# Reading an antibody interface with an ACB domain protein

The target is an ACB domain-containing protein from Dothideomycetes, possibly a single domain of it: MAPSAEFTKAADDSKKLKQKPNNDELLELYALYKIGNGEDISKVSKPGMFDLTGKAKYNAWQKEVEAGTSAADAQKKYVAKVKELQSKYGSN

The starting binder is an antibody Fv, with heavy-chain and light-chain variable domains: VH: EVKLVESGGGLVAPGGSLKLSCAASGFTFSSYEFSWVRQTPEKRLEWVAYINRDSSKIYYPDTVKGRFTISRDNAKNTLYLQMSSLKSEDTAIYYCIRIEGYLLYWGQGTTLTVSS VL: DVLMTQTPLSLPVSLGDQASISCRSSQTLEDDLGLIALEWYLQKPGQSPKLLIYRVSKRYSGVPDRFSGSGSGTDFTLKISRVEAEDLGVYYCFQGLGKTATFGGGTKLEIK

Folding the sequences together gives this model.
Amino acid sequence: MAPSAEFTKAADDSKKLKQKPNNDELLELYALYKIGNGEDISKVSKPGMFDLTGKAKYNAWQKEVEAGTSAADAQKKYVAKVKELQSKYGSN
Amino acid sequence: EVKLVESGGGLVAPGGSLKLSCAASGFTFSSYEFSWVRQTPEKRLEWVAYINRDSSKIYYPDTVKGRFTISRDNAKNTLYLQMSSLKSEDTAIYYCIRIEGYLLYWGQGTTLTVSS
Amino acid sequence: DVLMTQTPLSLPVSLGDQASISCRSSQTLEDDLGLIALEWYLQKPGQSPKLLIYRVSKRYSGVPDRFSGSGSGTDFTLKISRVEAEDLGVYYCFQGLGKTATFGGGTKLEIK
């Protein structure tokens, strides 16, 4: 499934927030982005000891995969989350 | 209860060798990655070895590369650190570390002293 | 390598005081998403280090709410709002970014 125009725009908009989202918000966006692009977590190596941020990203992605979120739903949730963050933090 | 018990520390002359062991219990040993971290007499903490679940990925910092070898025996639930060409700078308490995501579970430590 | 500098090296306090410990990195600890995996550990006398705070500000299970972590970029702080006797020991910050993993030099929290 190709990314929607709304999803692609939201990905661009997520980089234009006036304040950086906190770690939990960034991890949520990451997980939804990977699934929304149709990326397959089974094809990615688990990060090692030295890559704590990589471990956080992998675990967030895996948790969302285990929740059964489809690529289409992930795109919609991603768009919604970016709009929420724009309201919370402001856009440039 | 997760338990990690290090042993094999002692007094060794410079240039000598020593093998540390870490006996693990209370969890499925083969499901976890492990590391060794040492604490110097100055209380600095330094990572010295890493091994993944099946030993296919092993890493060392330059300070010990070529002198230290981490290994594991999943059948015996035991982690090892073989140390050779020991220097006075290697004097430290050595901790066995189980890695679970972000979380480091530390053993009790075993002391190595390298002294002439 | 990423250097982690803690200040102060020794922090004498009275029980009930507020305490603040600083950790500074030689480069930003943010990954490409802006995530930071900065942790704080407490080593009590005769014990191994125990996790207090992960991901800058998240308290590990069972850690009292008098402990708080904050910071971004290169500057991070651990605060203890009311020091109790069980809080005494050596505090370490720890970073894991990409292929680097570094501990700070430690801050000893002790009674005046």

The site on the target combines helical residues (N23, D24, L26, L27, Y30, L52, T53, K55, A56 and K57) with loop residues (K20, G48, M49, F50 and D51). At the start, the light chain covers most of it, while the heavy chain meets target M49, F50 and K55. Numbering runs sequentially along each chain and follows no antibody scheme.

All structures and outcomes here are computed predictions, and real binding may differ. Each variant is compared with the parent sequence, meaning the best design up to that point.

## The light-chain loops and the heavy-chain rim

The first variant changes light-chain A to M at position 101, in CDR-L3. It is predicted to be a comparable hit to the parent sequence. Alanine packs against target F50, and methionine does the same. The longer side chain finds no new partner, which may be why it adds nothing, and alanine stays.

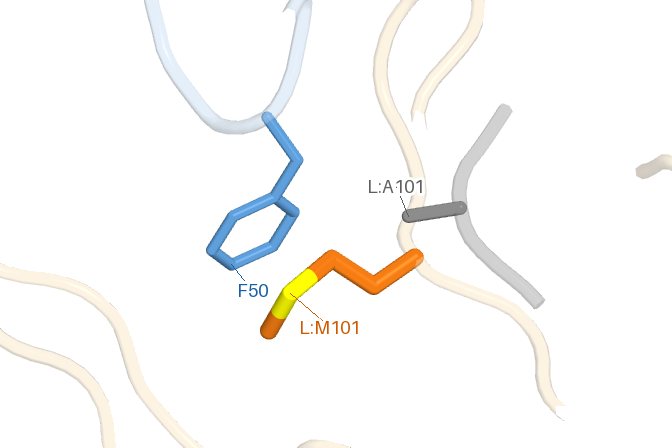
Light-chain A to M at position 101 beside target F50, with the old side chain gray, the new one orange and target residues blue. Throughout, dashed lines are the polar contacts of just the one model drawn; only those that persist from model to model count as bonds in the text.

Following a light-chain change of K to R at position 58, in CDR-L2, predicted binding is essentially unaltered. Either residue forms a salt bridge with target D24, so the two ways of supplying a positive charge appear interchangeable. The parent sequence keeps lysine.

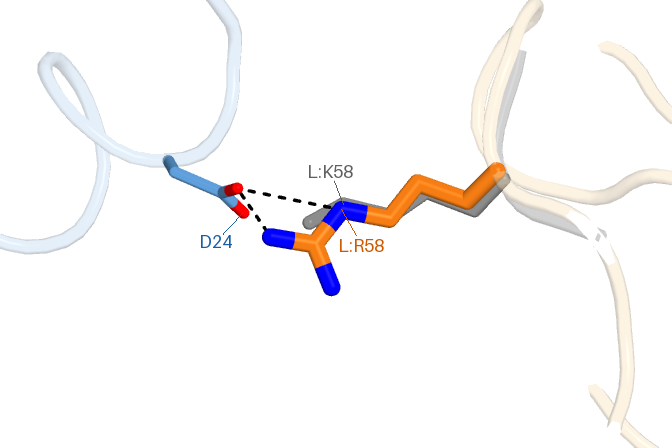
Light-chain K to R at position 58, with target D24.

The next variant combines heavy-chain R to Y at position 53, in CDR-H2, with light-chain L to K at position 35, in CDR-L1. Under this pair, predicted affinity moves sharply downward. Heavy-chain R53 had sat near the like charge of target K46, while light-chain L35 had packed against target N23, L26, L27, T53 and K57. The variant cannot be placed reliably on the target, so its new contacts are unknown. Putting a charge into a largely nonpolar contact beside target K57 is a plausible cause, but the two changes cannot be separated. Both are dropped.

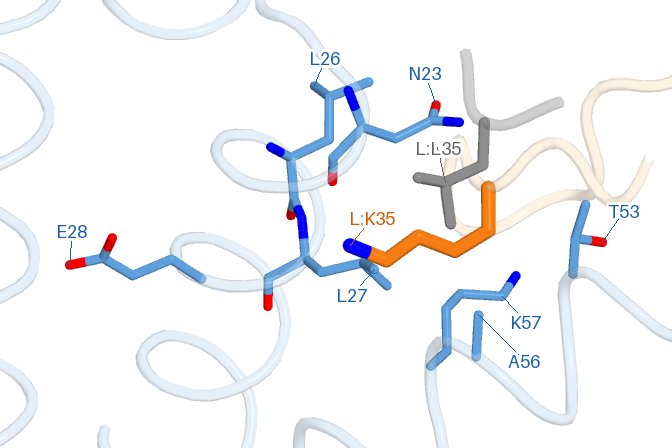
Light-chain L to K at position 35, laid onto the parent's pose, with target N23, L26, L27, E28, T53, A56 and K57.

Given light-chain F to A at position 94, in CDR-L3, predicted binding drops. The phenylalanine packs against target L52, and with alanine the way the binder docks becomes uncertain. Removing the ring probably takes away hydrophobic support for that leucine, and may also loosen the binder's own loop. Phenylalanine is retained.

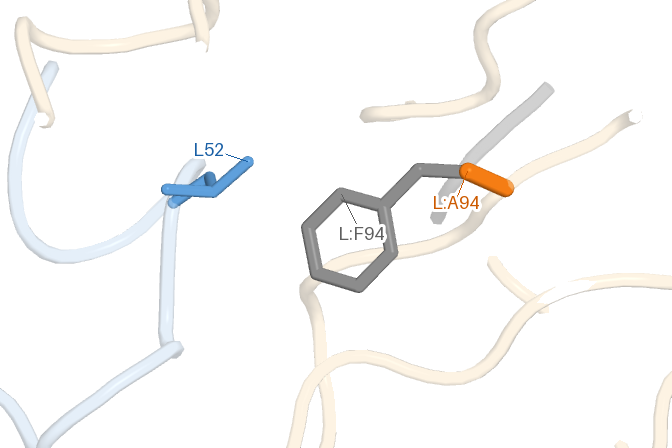
Light-chain F to A at position 94, with target L52.

The binder with light-chain L to R at position 33, in CDR-L1, is expected to be about as strong a hit as the parent sequence. Leucine packs against target Y30 and K57, whereas arginine keeps only Y30. Elsewhere, light-chain A37 gains contact with target T53, and light-chain R55 with target L27. These gains may offset the loss, and the change is not carried forward.

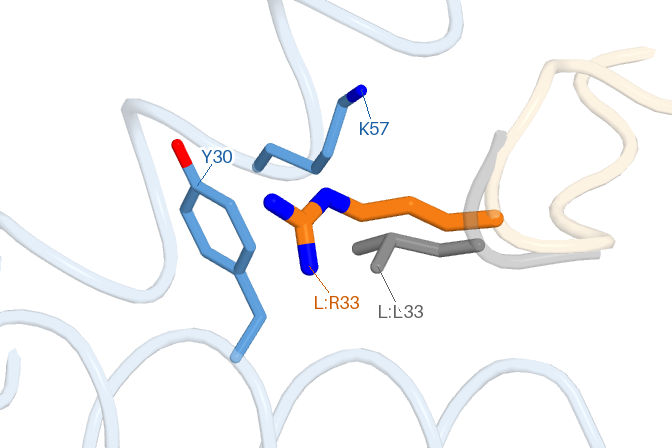
Light-chain L to R at position 33, with target Y30 and K57.

## CDR-L2 and CDR-H1

Following light-chain R to L at position 55, in CDR-L2, predicted binding is greatly enhanced. Arginine formed a salt bridge with target D24. Leucine gives that up, packs against target A56 and makes a backbone hydrogen bond to target N23. Light-chain A37 also gains packing on target T53, and light-chain L97 gains a backbone-to-backbone hydrogen bond with target F50, although heavy-chain W47 loses target M49.

A compact nonpolar residue seems to let the binder seat better here. An exposed salt bridge is often worth little, because water already satisfies its charges, and light-chain K58 offers target D24 another partner. This variant becomes the parent sequence.

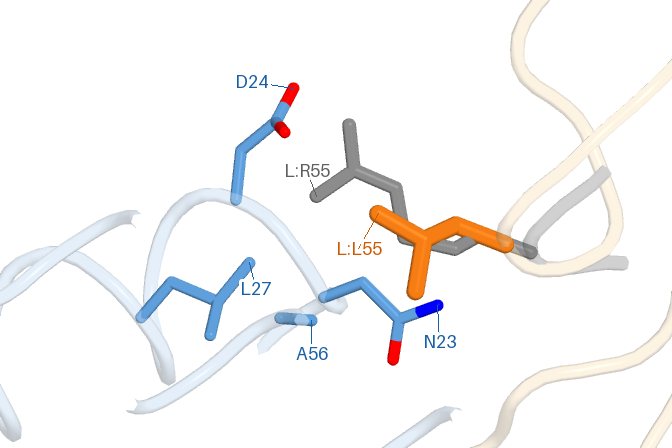
Light-chain R to L at position 55, with target N23, D24, L27 and A56.

Under heavy-chain E to Y at position 33, in CDR-H1, predicted affinity hardly moves. The glutamate bridged to target K55 in the starting design, but in the current parent it only grazes target M49. Tyrosine finds no lasting partner, though heavy-chain Y102 picks up packing on target K55. Little seems to depend on this side chain, and glutamate stays.

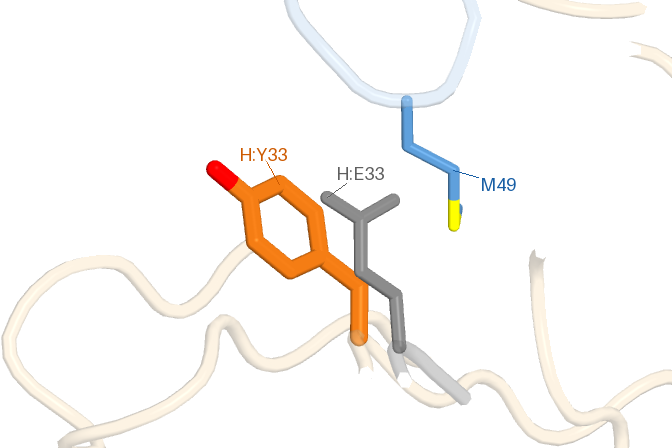
Heavy-chain E to Y at position 33, with target M49.

Binding, given light-chain L to F at position 55, is predicted to drop. Phenylalanine keeps the hydrogen bond to target N23 and the packing on A56, and adds packing on N23 and L27. Farther off, heavy-chain W47, Y50 and Y59 gain contacts with target M49, while heavy-chain I99 loses it. Light-chain E30 loses its packing on target K20, and the backbone bond between light-chain L97 and target F50 disappears.

The larger ring may shift the whole binder, so that extra local contact is paid for elsewhere. Leucine remains.

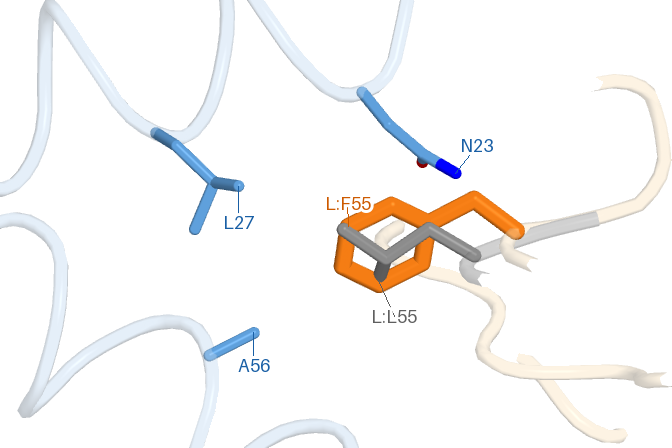
Light-chain L to F at position 55, with target N23, L27 and A56.

## CDR-L1 along the target helices

The binder with heavy-chain L to W at position 104, in CDR-H3, and light-chain L to D at position 33 is predicted to be a stronger hit than the parent sequence. The heavy-chain leucine had no consistent contact, whereas tryptophan reaches target M49. On the light chain, aspartate trades the leucine's packing on target Y30 and K57 for a salt bridge with K57, which neighboring light-chain D32 gives up. Light-chain G98 also gains a backbone-to-backbone hydrogen bond with target F50.

An aromatic ring suits methionine and an acid suits lysine, so either change could help, and neither can be credited alone. Both enter the parent sequence.

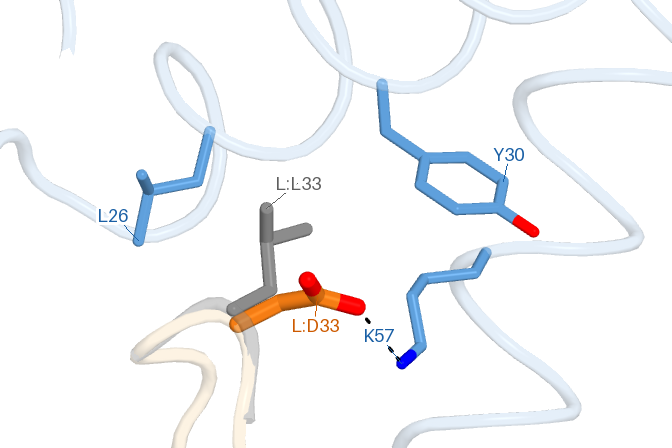
Light-chain L to D at position 33, with target L26, Y30 and K57.

Following two light-chain changes in CDR-L1, D to A at position 31 and A to G at position 37, predicted binding is greatly reduced. D31 had packed against and hydrogen-bonded to target T53 and formed a salt bridge with target K57, while A37 had packed on target L52 and T53. The smaller replacements only brush T53 and, for glycine, L52. Light-chain I36 also loses its backbone hydrogen bond to target N23.

New packing by heavy-chain Y102 on target K55, and by light-chain L55 on target L27 and T53, does not compensate. Lost polar bonds, lost packing and a more flexible loop could all contribute, and neither change is kept.

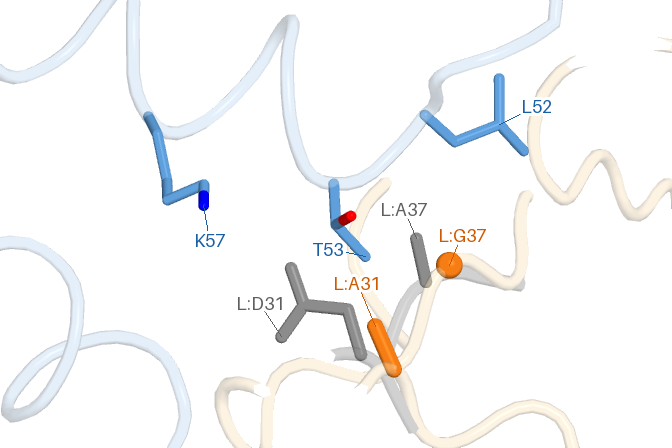
Light-chain D to A at position 31 and A to G at position 37, with target L52, T53 and K57.

Under light-chain L to V at position 35, predicted affinity moves upward. Valine still packs against target L27, T53 and K57, but no longer reaches N23 or L26. The contacts alone do not explain the gain. Perhaps the shorter side chain fits with less strain while staying nonpolar, unlike the lysine tried earlier. Valine joins the parent sequence.

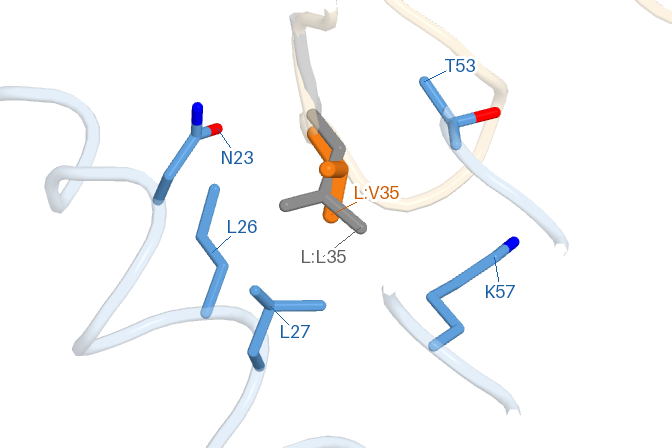
Light-chain L to V at position 35, with target N23, L26, L27, T53 and K57.

## Around target M49, F50 and L52

Given light-chain G to V at position 96, in CDR-L3, predicted binding stays level. Glycine makes a backbone-to-backbone hydrogen bond with target L52, which valine replaces with packing on target F50 and L52. Heavy-chain E33 gains target G48 and M49, and heavy-chain Y59 gains target F50. Meanwhile heavy-chain S35 and Y50 lose target M49, and light-chain A37 loses target T53. This looks like an even trade, and glycine stays.

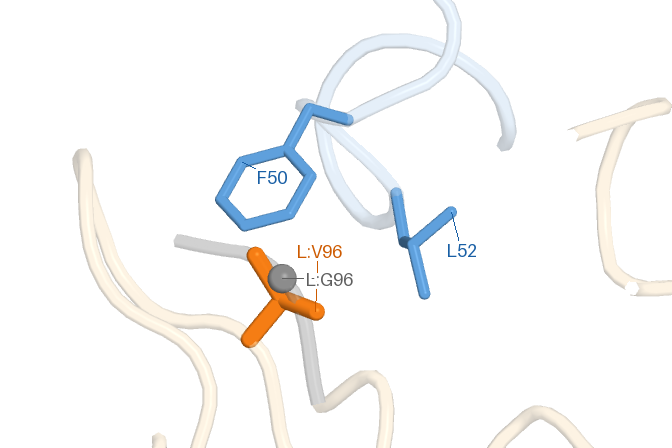
Light-chain G to V at position 96, with target F50 and L52.

The binder with light-chain G to I at position 96 is also predicted to be a comparable hit. Isoleucine swaps the same hydrogen bond for packing on target F50 and L52, with the same losses elsewhere. Heavy-chain E33 again gains target G48 and M49, and heavy-chain Y32 now reaches M49. The interface seems to accommodate a branched nonpolar residue here without profiting from it, so the parent sequence is unchanged.

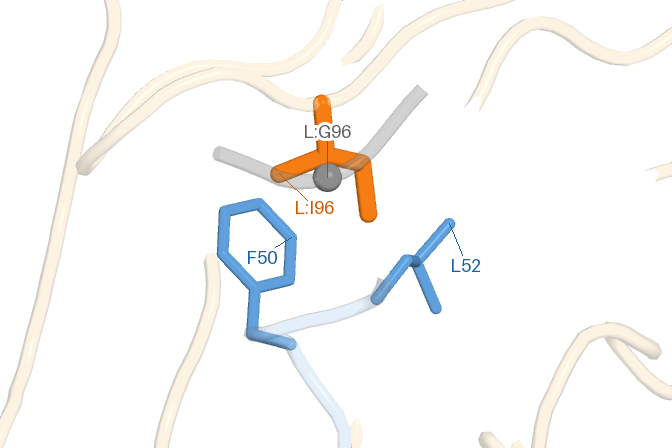
Light-chain G to I at position 96, with target F50 and L52.

Following heavy-chain Y to L at position 50, in CDR-H2, together with light-chain G to H at position 96, predicted binding is reduced. The tyrosine packed on target M49, whereas leucine meets F50. Histidine, like valine and isoleucine, exchanges the backbone bond for packing on target F50 and L52.

Heavy-chain E33, Y59 and Y102 gain target M49, F50 and L52 respectively. However, heavy-chain S35 loses target M49, and light-chain A37 and E39 lose target T53 and L52. The polar histidine may suit this hydrophobic patch poorly, or the tyrosine ring may be missed. The pair cannot tell us which, and both changes are discarded.

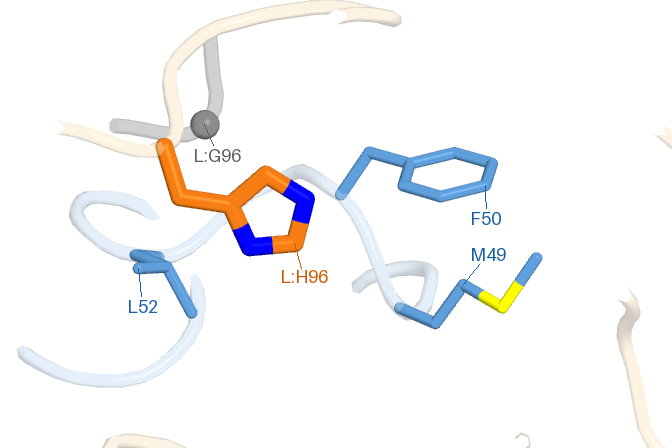
Light-chain G to H at position 96, with target M49, F50 and L52.

Under heavy-chain G to I at position 101, in CDR-H3, predicted affinity moves downward. Both residues make only glancing contact with target K55, and heavy-chain Y50 loses its packing on target M49. The local contacts explain little, but glycine can adopt backbone angles that isoleucine cannot, so the loop's shape may suffer. Glycine is kept.

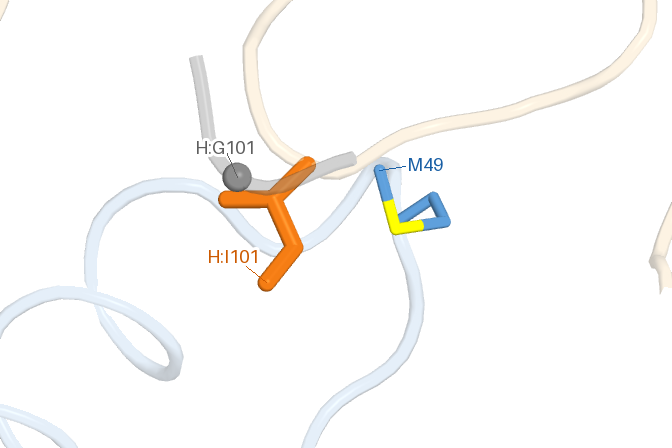
Heavy-chain G to I at position 101, with target M49.

Given light-chain A to Y at position 37, predicted binding drops steeply. Tyrosine keeps alanine's packing on target L52 and T53 and even adds a hydrogen bond to the T53 backbone. Heavy-chain W104 regains contact with target M49, but heavy-chain S35 loses it, and light-chain F94 loses target L52. The ring probably crowds a space sized for a methyl group and disturbs packing that the change at light-chain position 94 suggested is valuable. Alanine stays.

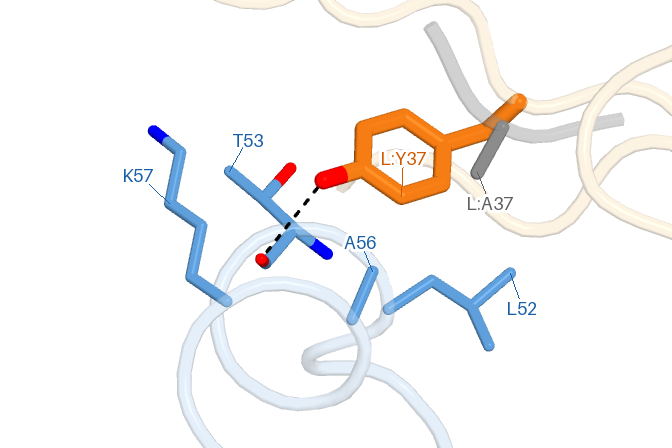
Light-chain A to Y at position 37, with target L52, T53, A56 and K57.

## The assembled interface

The best design overall carries heavy-chain L to W at position 104, and light-chain L to D at position 33, L to V at position 35 and R to L at position 55. It is predicted to bind far better than the starting design, with a confidently modelled interface, although heavy-chain W104 is not among its steady contacts.

Its sequence is: VH: EVKLVESGGGLVAPGGSLKLSCAASGFTFSSYEFSWVRQTPEKRLEWVAYINRDSSKIYYPDTVKGRFTISRDNAKNTLYLQMSSLKSEDTAIYYCIRIEGYLWYWGQGTTLTVSS VL: DVLMTQTPLSLPVSLGDQASISCRSSQTLEDDDGVIALEWYLQKPGQSPKLLIYLVSKRYSGVPDRFSGSGSGTDFTLKISRVEAEDLGVYYCFQGLGKTATFGGGTKLEIK

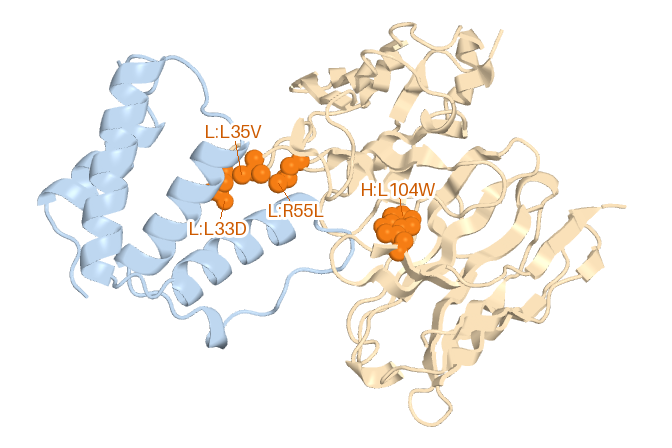
The whole final complex, with the target pale blue, the binder pale orange and side chains that differ from the start as orange spheres.

## What the target wants

Along the target's helices, the predictions favor compact nonpolar side chains on the light chain: valine at 35 against target L27, T53 and K57, alanine at 37 against target L52 and T53, and leucine at 55 against target A56. The favored design also presents light-chain aspartates at 31 and 33 to target K57, though neither was tested alone. Light-chain lysine or arginine at 58 pairs with target D24, and the CDR-L1 backbone bonds to target K20 and N23.

Around target M49, F50 and L52, the predictions favor keeping light-chain F94, alongside packing from heavy-chain W47, Y50 and I99, and keeping glycine at heavy-chain 101. Larger nonpolar residues at light-chain 96 and 101 are tolerated but bring no expected gain.

The predictions argue against aromatic bulk at light-chain 37 or 55, arginine at light-chain 55, and trimming light-chain 94 to alanine. Less certainly, since these came in paired changes, they argue against lysine at light-chain 35 and against shrinking light-chain 31 and 37. On this surface, a side chain that fits its space appears to matter more than one that touches more of the target.